The target is an SDR family NAD(P)-dependent oxidoreductase from Actinomycetes, possibly just one domain of it.

Target sequence: MKIEGASSIVTGGAGGFGEAMVRRLVGAGSKVVIAGLAEDRGKALADYLGDAARFVLTDVTNEESVGAAVAAASELGPLRVAVIVHGGPAAGAQPQWRALPACDL

Starting antibody Fv, with VH and VL each numbered sequentially: VH: QVQLVQSGAEVKKPGSSVKVSCKASGGIFRDYSISWVRQAPGQGLEWMGGIILKKDTTNYAQKFQGRVTITADESTSTAYMELSSLRSEDTAVYYCARIPQGKEFGYNLDVWGQGTMVTVSS VL: QSVLTQPPSVSGAPGQRVTISCTGGNSDIGDGVFVHWYQQLPGAAPKLLIYGENKRPSGVPDRFSGSQSGTSASLAITGLQADDEADYYCQSVDILEKVLFFGGGTQLTVL

Predicted starting complex, target first:
């Protein structure tokens, strides 16, 4: 997947599969918003990735909070990818990957 | 292009200290992160610590905590590594290496100095 | 403690393919962390060979390739040449402690 110049948002992006998706999207040339509640790990991952990533504290059950994460992704570039990581804190995540169909990819 | 040139070989006695310099040329020095890596004869690479100039922060490998000090002088574009309380097992080649700033592929060491041999003997 | 395990040595004949593995636990090769590879020719400083899992710096031929899956990374060398005889190191990072660490190194011998 080639998404250079675009942005992505990954919910649950500071844990398990979410981090792997962040890495893959950055490797493909995307800027990434790491969205979630894992503040220590999420900030560390964003700092590690430098200009390619940004952590946004996000409660996925809160519409205003999700809106802020989406706005942050849009500031980094055209939002083309959203990765939604489902699952509890200890569970193996059951990720749902979605390209945003209305966007040019 | 970015180059890192290190100070010359040193022979030291046990219990003393050594300070190795690493002069950078090319690029904007404050944008650099500099790591120090050593290699004992016949051994592998061992990361000692590094300095992130923009953040004025240093990080050290646990093994060297308390014995190593990494500093930098922006006016001369030079980083330093000082290792104290030297022992014979500190005999090694000491390298400095740059981590590129603003990297989406973080903490790779893309430019290396030529190495500085430090021999600790009585 | 962060540990990256590499085979101590590998060998191959000219023209053949070899791989060098680099394995660790989740804290050693984290899911969000890139693995980098270094080549050290005899008597020389190390040089960056592969970065960001699978990217090559300018001047590194495409017969060197990297991959990363789970807690493992692999360096592949195809079309093996005598000049490939060197030590190879993988490297990862602990992003919480901001500490870099290397694998133990692999000595490649070209038969």
């Amino acid at each position: 997947m080639k998404i250079e110049g675009a942005s992505s948002i990954v919910t649950g992006g500071a844990g398990g599969f979410g981090e792997a998706m962040v890495r893959r999207l950055v490797g493909a040339g995307s800027k990434v918003v790491i969205a979630g509640l894992a503040e220590d790990r999420g900030k560390a991952l964003a700092d590690y990735l430098g200009d390619a990533a940004r952590f946004v504290l996000t409660d996925v059950t809160n519409e205003e909070s999700v809106g802020a994460a989406v706005a942050a992704a849009s500031e980094l570039g055209p939002l083309r990818v959203a990765v939604i990581v489902h699952g509890g804190p200890a569970a193996g995540a059951q990720p749902q990957w979605r390209a945003l169909p209305a966007c040019d990819l | 292009q970015v180059q890192l040139v290190q100070s010359g070989a040193e022979v030291k006695k046990p219990g003393s200290s050594v300070k190795v310099s690493c002069k950078a040329s090319g690029g904007i020095f404050r944008d650099y992160s500099i790591s120090w890596v050593r290699q004992a004869p016949g051994q592998g690479l061992e990361w000692m610590g590094g300095i992130i100039l923009k953040k004025d922060t240093t990080n050290y490998a646990q093994k060297f905590q308390g014995r190593v000090t990494i500093t930098a002088d922006e006016s001369t574009s030079t980083a330093y590594m000082e290792l104290s309380s030297l022992r014979s097992e500190d005999t090694a080649v000491y390298y400095c290496a740059r981590i590129p700033q603003g990297k989406e592929f973080g903490y790779n060491l893309d430019v290396w100095g030529q190495g500085t041999m430090v021999t600790v003997s009585s | 403690q962060s540990v990256l395990t590499q085979p101590p040595s590998v060998s191959g004949a000219p023209g053949q393919r070899v791989t060098i593995s680099c394995t660790g636990g989740n804290s050693d090769i984290g899911d969000g962390v890139f693995v980098h590879w270094y080549q050290q020719l005899p008597g020389a400083a190390p040089k960056l060979l592969i970065y960001g899992e699978n990217k090559r710096p300018s001047g590194v031929p495409d017969r060197f390739s990297g991959s990363q899956s789970g807690t493992s990374a692999s360096l592949a060398i195809t079309g093996l040449q005598a000049d490939d005889e060197a030590d190879y190191y993988c490297q990862s990072v602990d992003i919480l402690e901001k500490v870099l660490f290397f694998g133990g190194g692999t000595q490649l011998t070209v038969l």

Every structure and effect described here comes from a prediction model, and real binding may differ.

## VH E104R and VL D28R

With VH E104R and VL D28R, the predicted grip on the target is tighter than before. In CDR-H3, glutamate only grazed the target; arginine hydrogen-bonds to the backbone of target G29 and S30 and rests against A52. VL R28, in CDR-L1, just reaches target R41, and VH K103 gains a salt bridge and hydrogen bond to target D47. The new bonds probably help, though we can't divide the credit. This mutant becomes the parent.

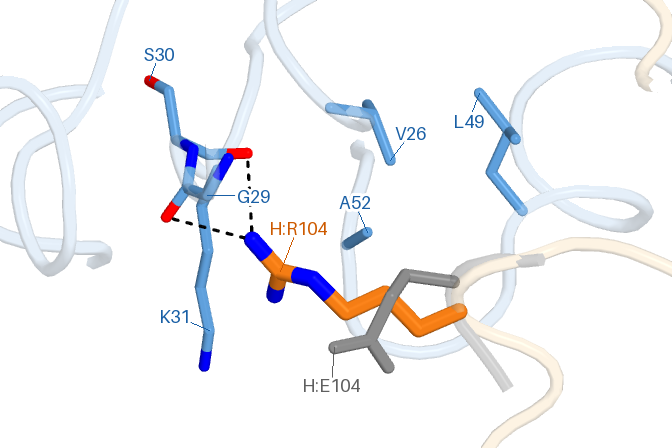
VH E104R near target V26, G29, S30 and A52, with the old side chain gray, the new one orange and target residues blue. Throughout, dashed lines are the polar contacts of just the one model drawn; some don't hold up in repeat predictions, and the text doesn't count them.

## VL G30D and VL K98Y

Carrying VL G30D and K98Y, the binder is predicted to interact far more weakly than the parent. The aspartate pairs with target R41 but sits near E19, a like charge. In CDR-L3, tyrosine gives up the lysine's salt bridge to target D47, and VL G32 also loses its hydrogen bond to E19. Either mutation could be costly, and we keep neither.

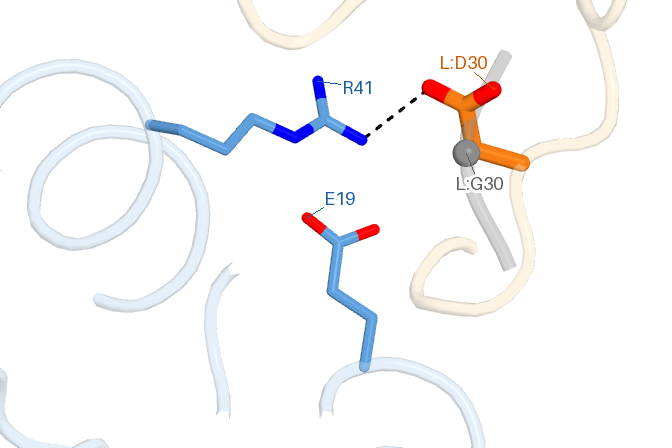
VL G30D with target E19 and R41.

## VH G102S and VL I95M

Let's talk about VH G102S with VL I95M. The pair hurts predicted binding. Methionine covers the same target residues as isoleucine: R41, A44, L45 and Y48. Serine, however, loses the glycine's backbone-to-backbone hydrogen bond with target D51, which makes it the likelier culprit. The parent stays.

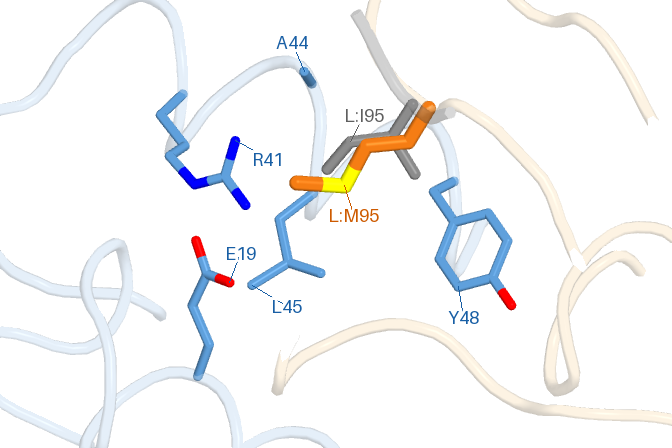
VL I95M among target R41, A44, L45 and Y48.

## VH R104G and VH G106N

The modelled grip of the VH R104G, G106N mutant is looser than the parent's. Both new residues find hydrogen bonds to the target backbone, G104 at L49 and N106 at Y48. But the arginine's contacts vanish, along with the links from VH G102 to target D51 and VH K103 to D47. Those losses apparently outweigh the gains.

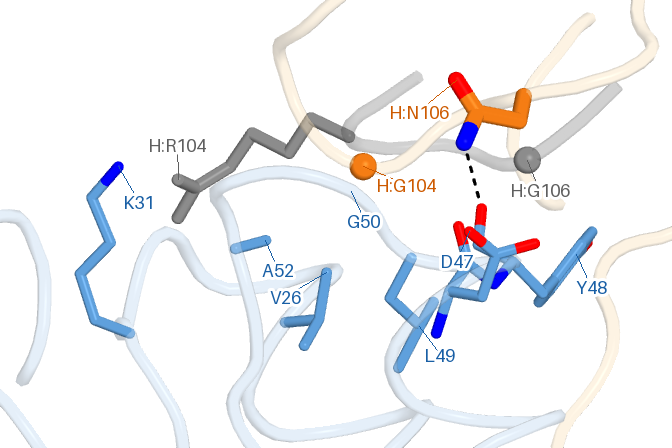
VH R104G and G106N near target D47, Y48, L49 and A52.

## VH R104F and VL I95V

With VH R104F and VL I95V, we get a weaker predicted interaction. Phenylalanine cannot donate arginine's side-chain hydrogen bonds and finds no lasting contact, and again VH G102 and K103 lose their links. The shorter valine still meets target A44 and Y48 but misses R41 and L45. Both mutations shed contacts, so both are suspects.

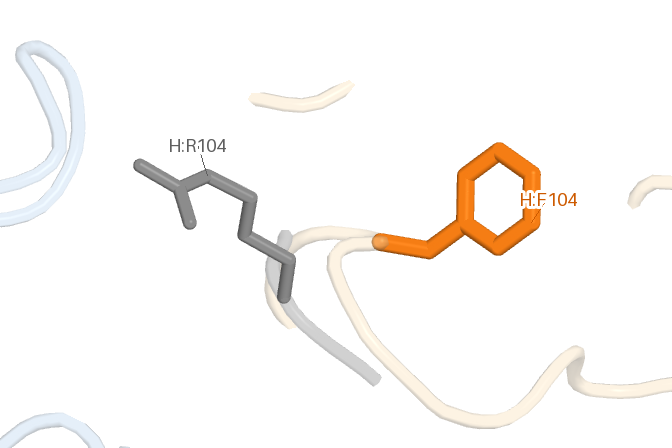
VH R104F, with the old binder laid onto the new pose and no target residue close enough to draw.

## VH G106S

Now consider VH G106S. It hurts computed binding. Serine merely brushes target Y48, as glycine did, yet VH G102 lets go of target D51 and VH K103 of D47. Perhaps, in this parent, glycine allows a loop shape that supports those neighbors.

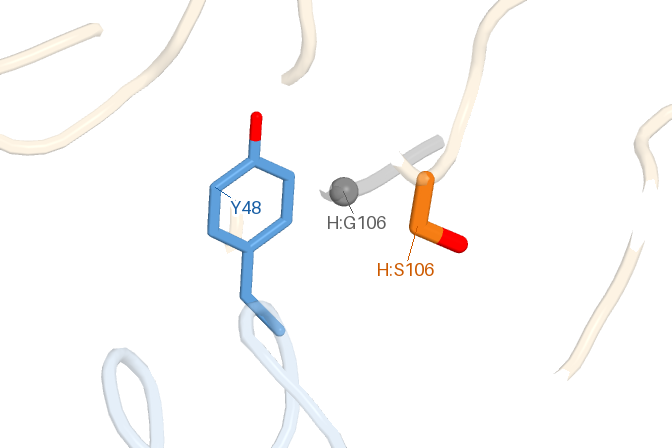
VH G106S beside target Y48.

## VL G32N

The VL G32N mutant is expected to grip more loosely than the parent. Glycine hydrogen-bonded to target E19 through its backbone; asparagine also bonds to E19 and lies against it. Elsewhere, though, packing is lost between VL F34 and target Y48, VL Q68 and R23, and VL I95 and R41. A side chain here may shift how VL sits.

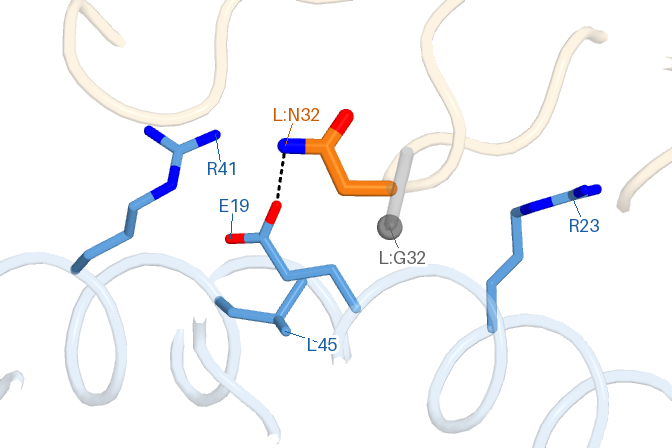
VL G32N with target E19, R23, R41 and L45.

## VL G32S

Carrying VL G32S, the binder forms a weaker predicted interaction than the parent. Serine, too, bonds to and leans on target E19, and VL D31 even gains salt bridges to target R23 and R24. These contacts don't explain the drop. Since both replacements fare worse, the loop may need glycine's small size or backbone freedom.

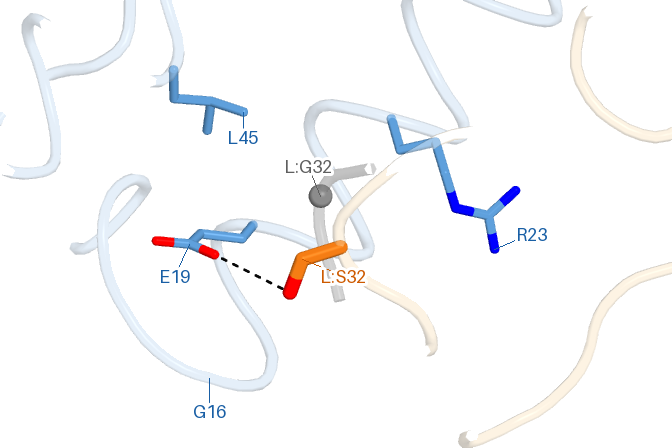
VL G32S with target G16, E19, R23 and L45.

## VH G102R and VH G106N

Let's look at VH G102R with G106N. They hurt predicted binding. Asparagine rests on target Y48 and bonds to its backbone, but arginine gives up the backbone bond to D51 and hardly reaches D47. VH K55 and K103 also lose their salt bridges to D47, so adding positive charge does not ensure better pairing with an acidic patch.

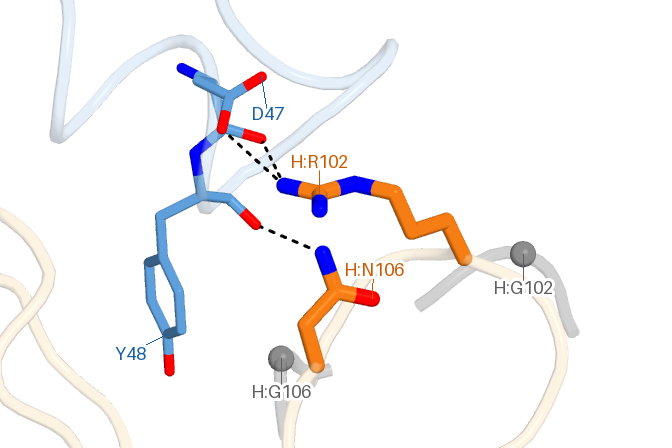
VH G102R and G106N near target D47 and Y48, with the old binder laid onto the new pose.

## VH I99S and VL G30V

With VH I99S and VL G30V, the computed grip is tighter than before. Neither VH 99 side chain holds a steady target contact, and VL 30 only trades glancing contacts with target E19 and R41 for one with R23. Any benefit is probably indirect: VH R104 moves from target G29 to V26, and VL R28 gains a hydrogen bond to the backbone of A14, although VH K103 releases D47. Both mutations enter the new parent.

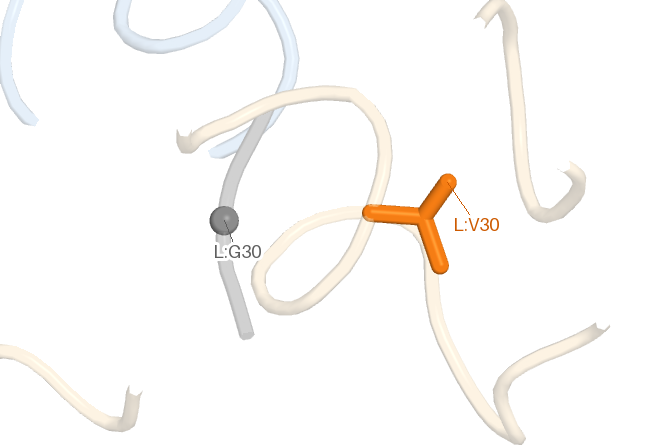
VL G30V, with the old binder laid onto the new pose and no target residue near enough to show.

## VH K103N and VL V33E

Carrying VH K103N and VL V33E, the binder has a far weaker modelled interaction. Asparagine forfeits the salt bridge that K103 now makes with target D51. Glutamate abandons valine's packing against target Y48, pairing with R41 but approaching the like-charged E19. VL R28 loses its bonds to E19 and A14, and VH G102 its bond to D51. The new salt bridge seems poor compensation.

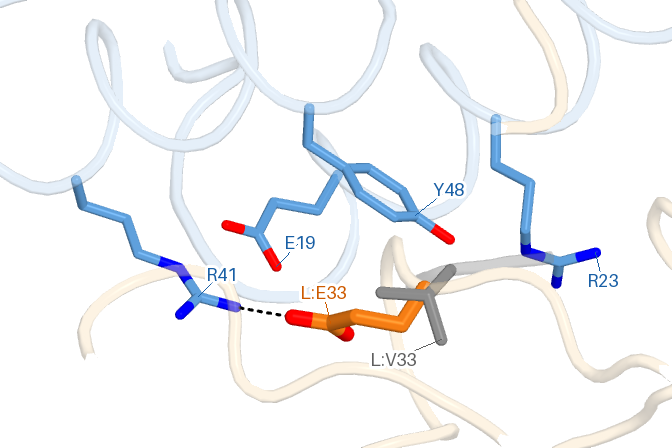
VL V33E with target E19, R23, R41 and Y48.

## VH G106S in the current parent

Let's return to VH G106S. This time it leaves predicted binding about the same. Serine now hydrogen-bonds to the backbone of target Y48, and the neighboring losses we saw earlier don't recur. Its effect seems to depend on the surrounding sequence. We keep glycine.

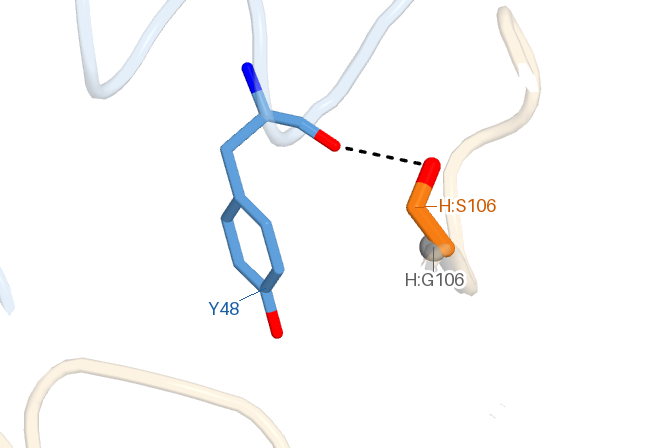
VH G106S next to target Y48.

## VH G102K and VH G106N

The VH G102K, G106N mutant has a looser predicted grip than the parent. Asparagine again lies against target Y48 and bonds to its backbone. Lysine only skims target G50 and D51, and the backbone bond to D51 disappears, as it did with serine and arginine. That points toward position 102, without isolating it.

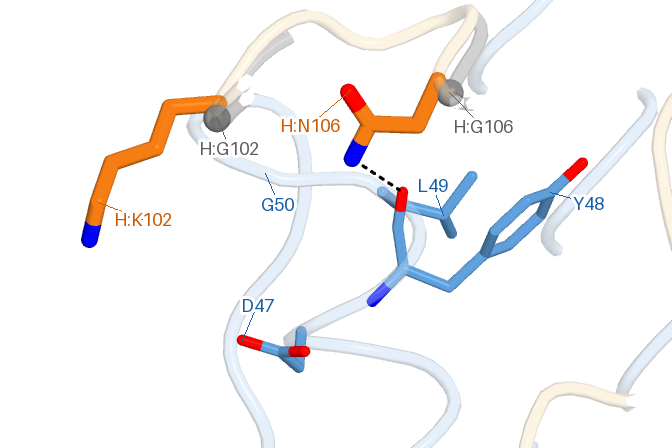
VH G102K and G106N near target D47, Y48, L49 and G50.

## VH Y107R and VL R28V

With VH Y107R and VL R28V, the interaction is expected to weaken. Arginine takes over the tyrosine's packing against target Y48. Valine makes a backbone bond to target R41 but surrenders the E19 salt bridge and the A14 hydrogen bond, while VL D31 loses its salt bridges to R23 and R24. The disrupted charge network of CDR-L1 is a plausible cause.

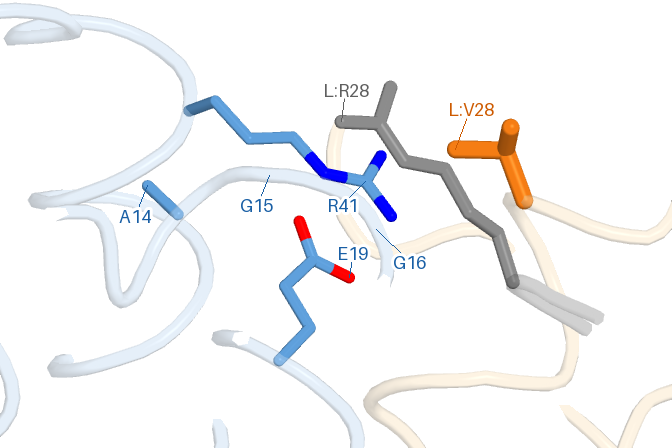
VL R28V with target A14, G15, G16, E19 and R41.

## VH G106N and VH Y107M

Next we have VH G106N with Y107M. Together they leave computed binding essentially unchanged. Asparagine bonds to the backbone of target Y48, and methionine lies against that residue as tyrosine did, so an aromatic ring seems dispensable at 107. Tolerance of N106 here also hints that its earlier partners caused those declines. The parent stays.

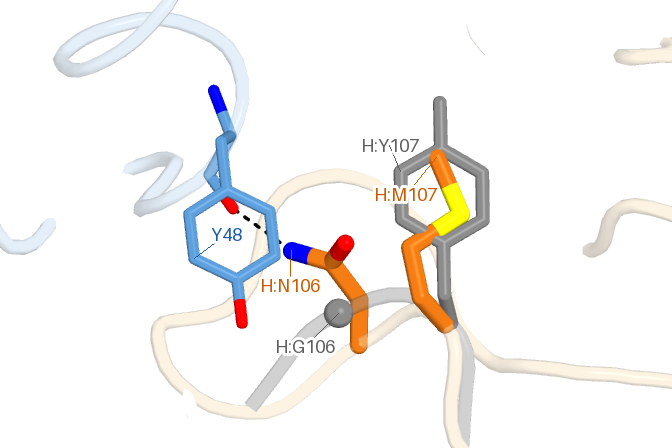
VH G106N and Y107M beside target Y48.

## VH K55R and VL V33G

The modelled grip of the VH K55R, VL V33G mutant is far looser than before. In CDR-H2, arginine preserves the salt bridge to target D47. Glycine, though, loses valine's packing against target Y48, and VL R28 lets go of A14 and E19, just as it did with V33E. I infer that valine helps seat CDR-L1, though it was never changed alone.

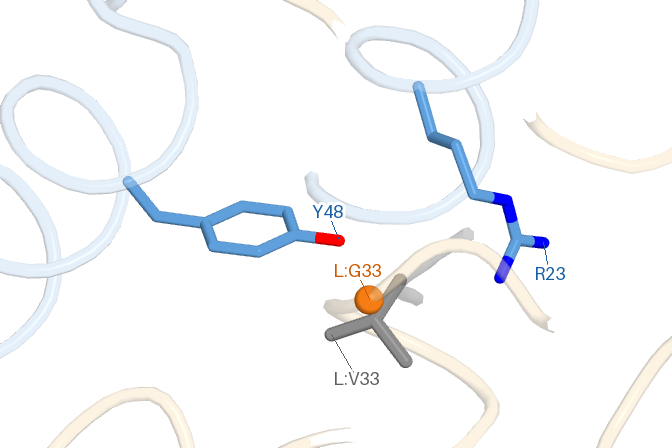
VL V33G with target R23 and Y48.

## VL K55R

Carrying VL K55R, the binder is predicted to interact more strongly than the parent. In CDR-L2, the parent's lysine only grazes target G27, whereas arginine hydrogen-bonds to its backbone. G27 lies near the end of a helix, where exposed carbonyls typically suit arginine's long reach and hydrogen-bond donors. This mutation stands alone, so it earns the credit and joins the parent.

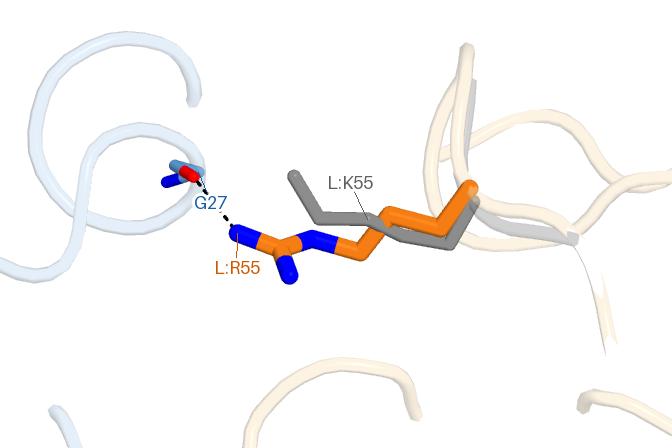
VL K55R beside target G27.

## VH G102M and VL F34Y

Let's talk about VH G102M with VL F34Y. They hurt predicted binding badly. Methionine loses the backbone bond to target D51, and VH K103 loses its salt bridge there. Tyrosine adds hydrogen bonds to the backbone of target R23 and G27 but gives up phenylalanine's packing against V26, G27 and L49. Its hydroxyl may fit this largely nonpolar spot poorly, though both mutations could contribute.

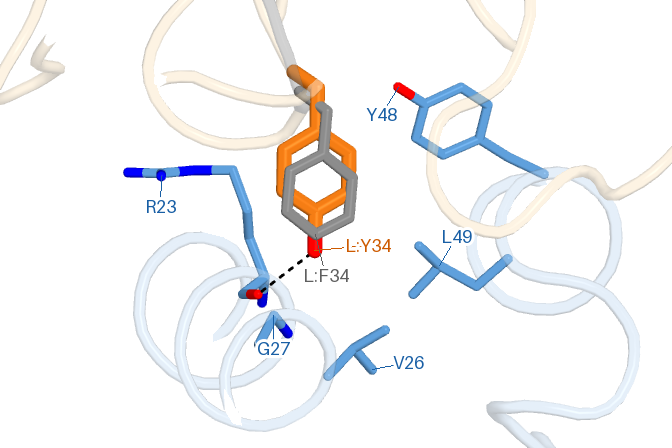
VL F34Y with target R23, V26, G27, Y48 and L49.

## What this target wants

The best design carries VH I99S and E104R with VL D28R, G30V and K55R. Its predicted binding is far better than that of the starting antibody, and its interface is modelled with confidence.

Final sequence: VH: QVQLVQSGAEVKKPGSSVKVSCKASGGIFRDYSISWVRQAPGQGLEWMGGIILKKDTTNYAQKFQGRVTITADESTSTAYMELSSLRSEDTAVYYCARSPQGKRFGYNLDVWGQGTMVTVSS VL: QSVLTQPPSVSGAPGQRVTISCTGGNSRIVDGVFVHWYQQLPGAAPKLLIYGENRRPSGVPDRFSGSQSGTSASLAITGLQADDEADYYCQSVDILEKVLFFGGGTQLTVL

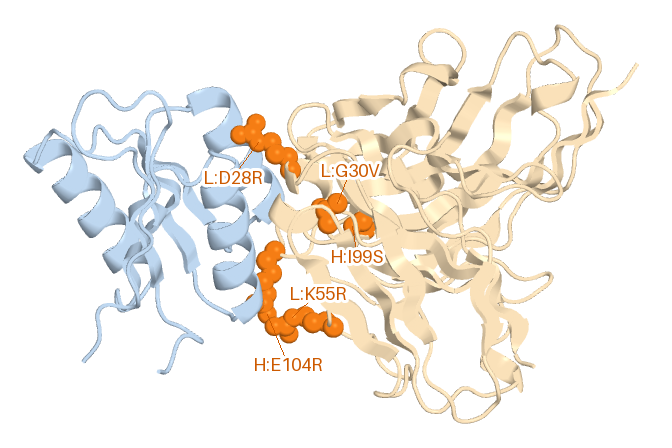
The whole final complex, with the target pale blue, the binder pale orange and side chains that differ from the start as orange spheres.

The predictions favor a nonpolar core around target Y48, formed by VL V33, F34, V93 and I95 with VH Y107, where methionine also seems acceptable. Around that core they favor matched charges: VH K55 and VL K98 for target D47, VH K103 for D51, VL R28 for E19, VL D31 for R23 and R24, and VL E53 for R23. Arginines at VH 104 and VL 55 supply hydrogen bonds to the target backbone at V26 and G27.

They also favor keeping glycine at VL 32 and, on evidence from paired mutations only, at VH 102; VH 106 can be more forgiving. With the same caveat about pairs, they argue against acidic residues near target E19, less nonpolar bulk at VL 33 or 95, and a hydroxyl on VL F34. Above all, weigh each new hydrogen bond or salt bridge against the contacts it displaces.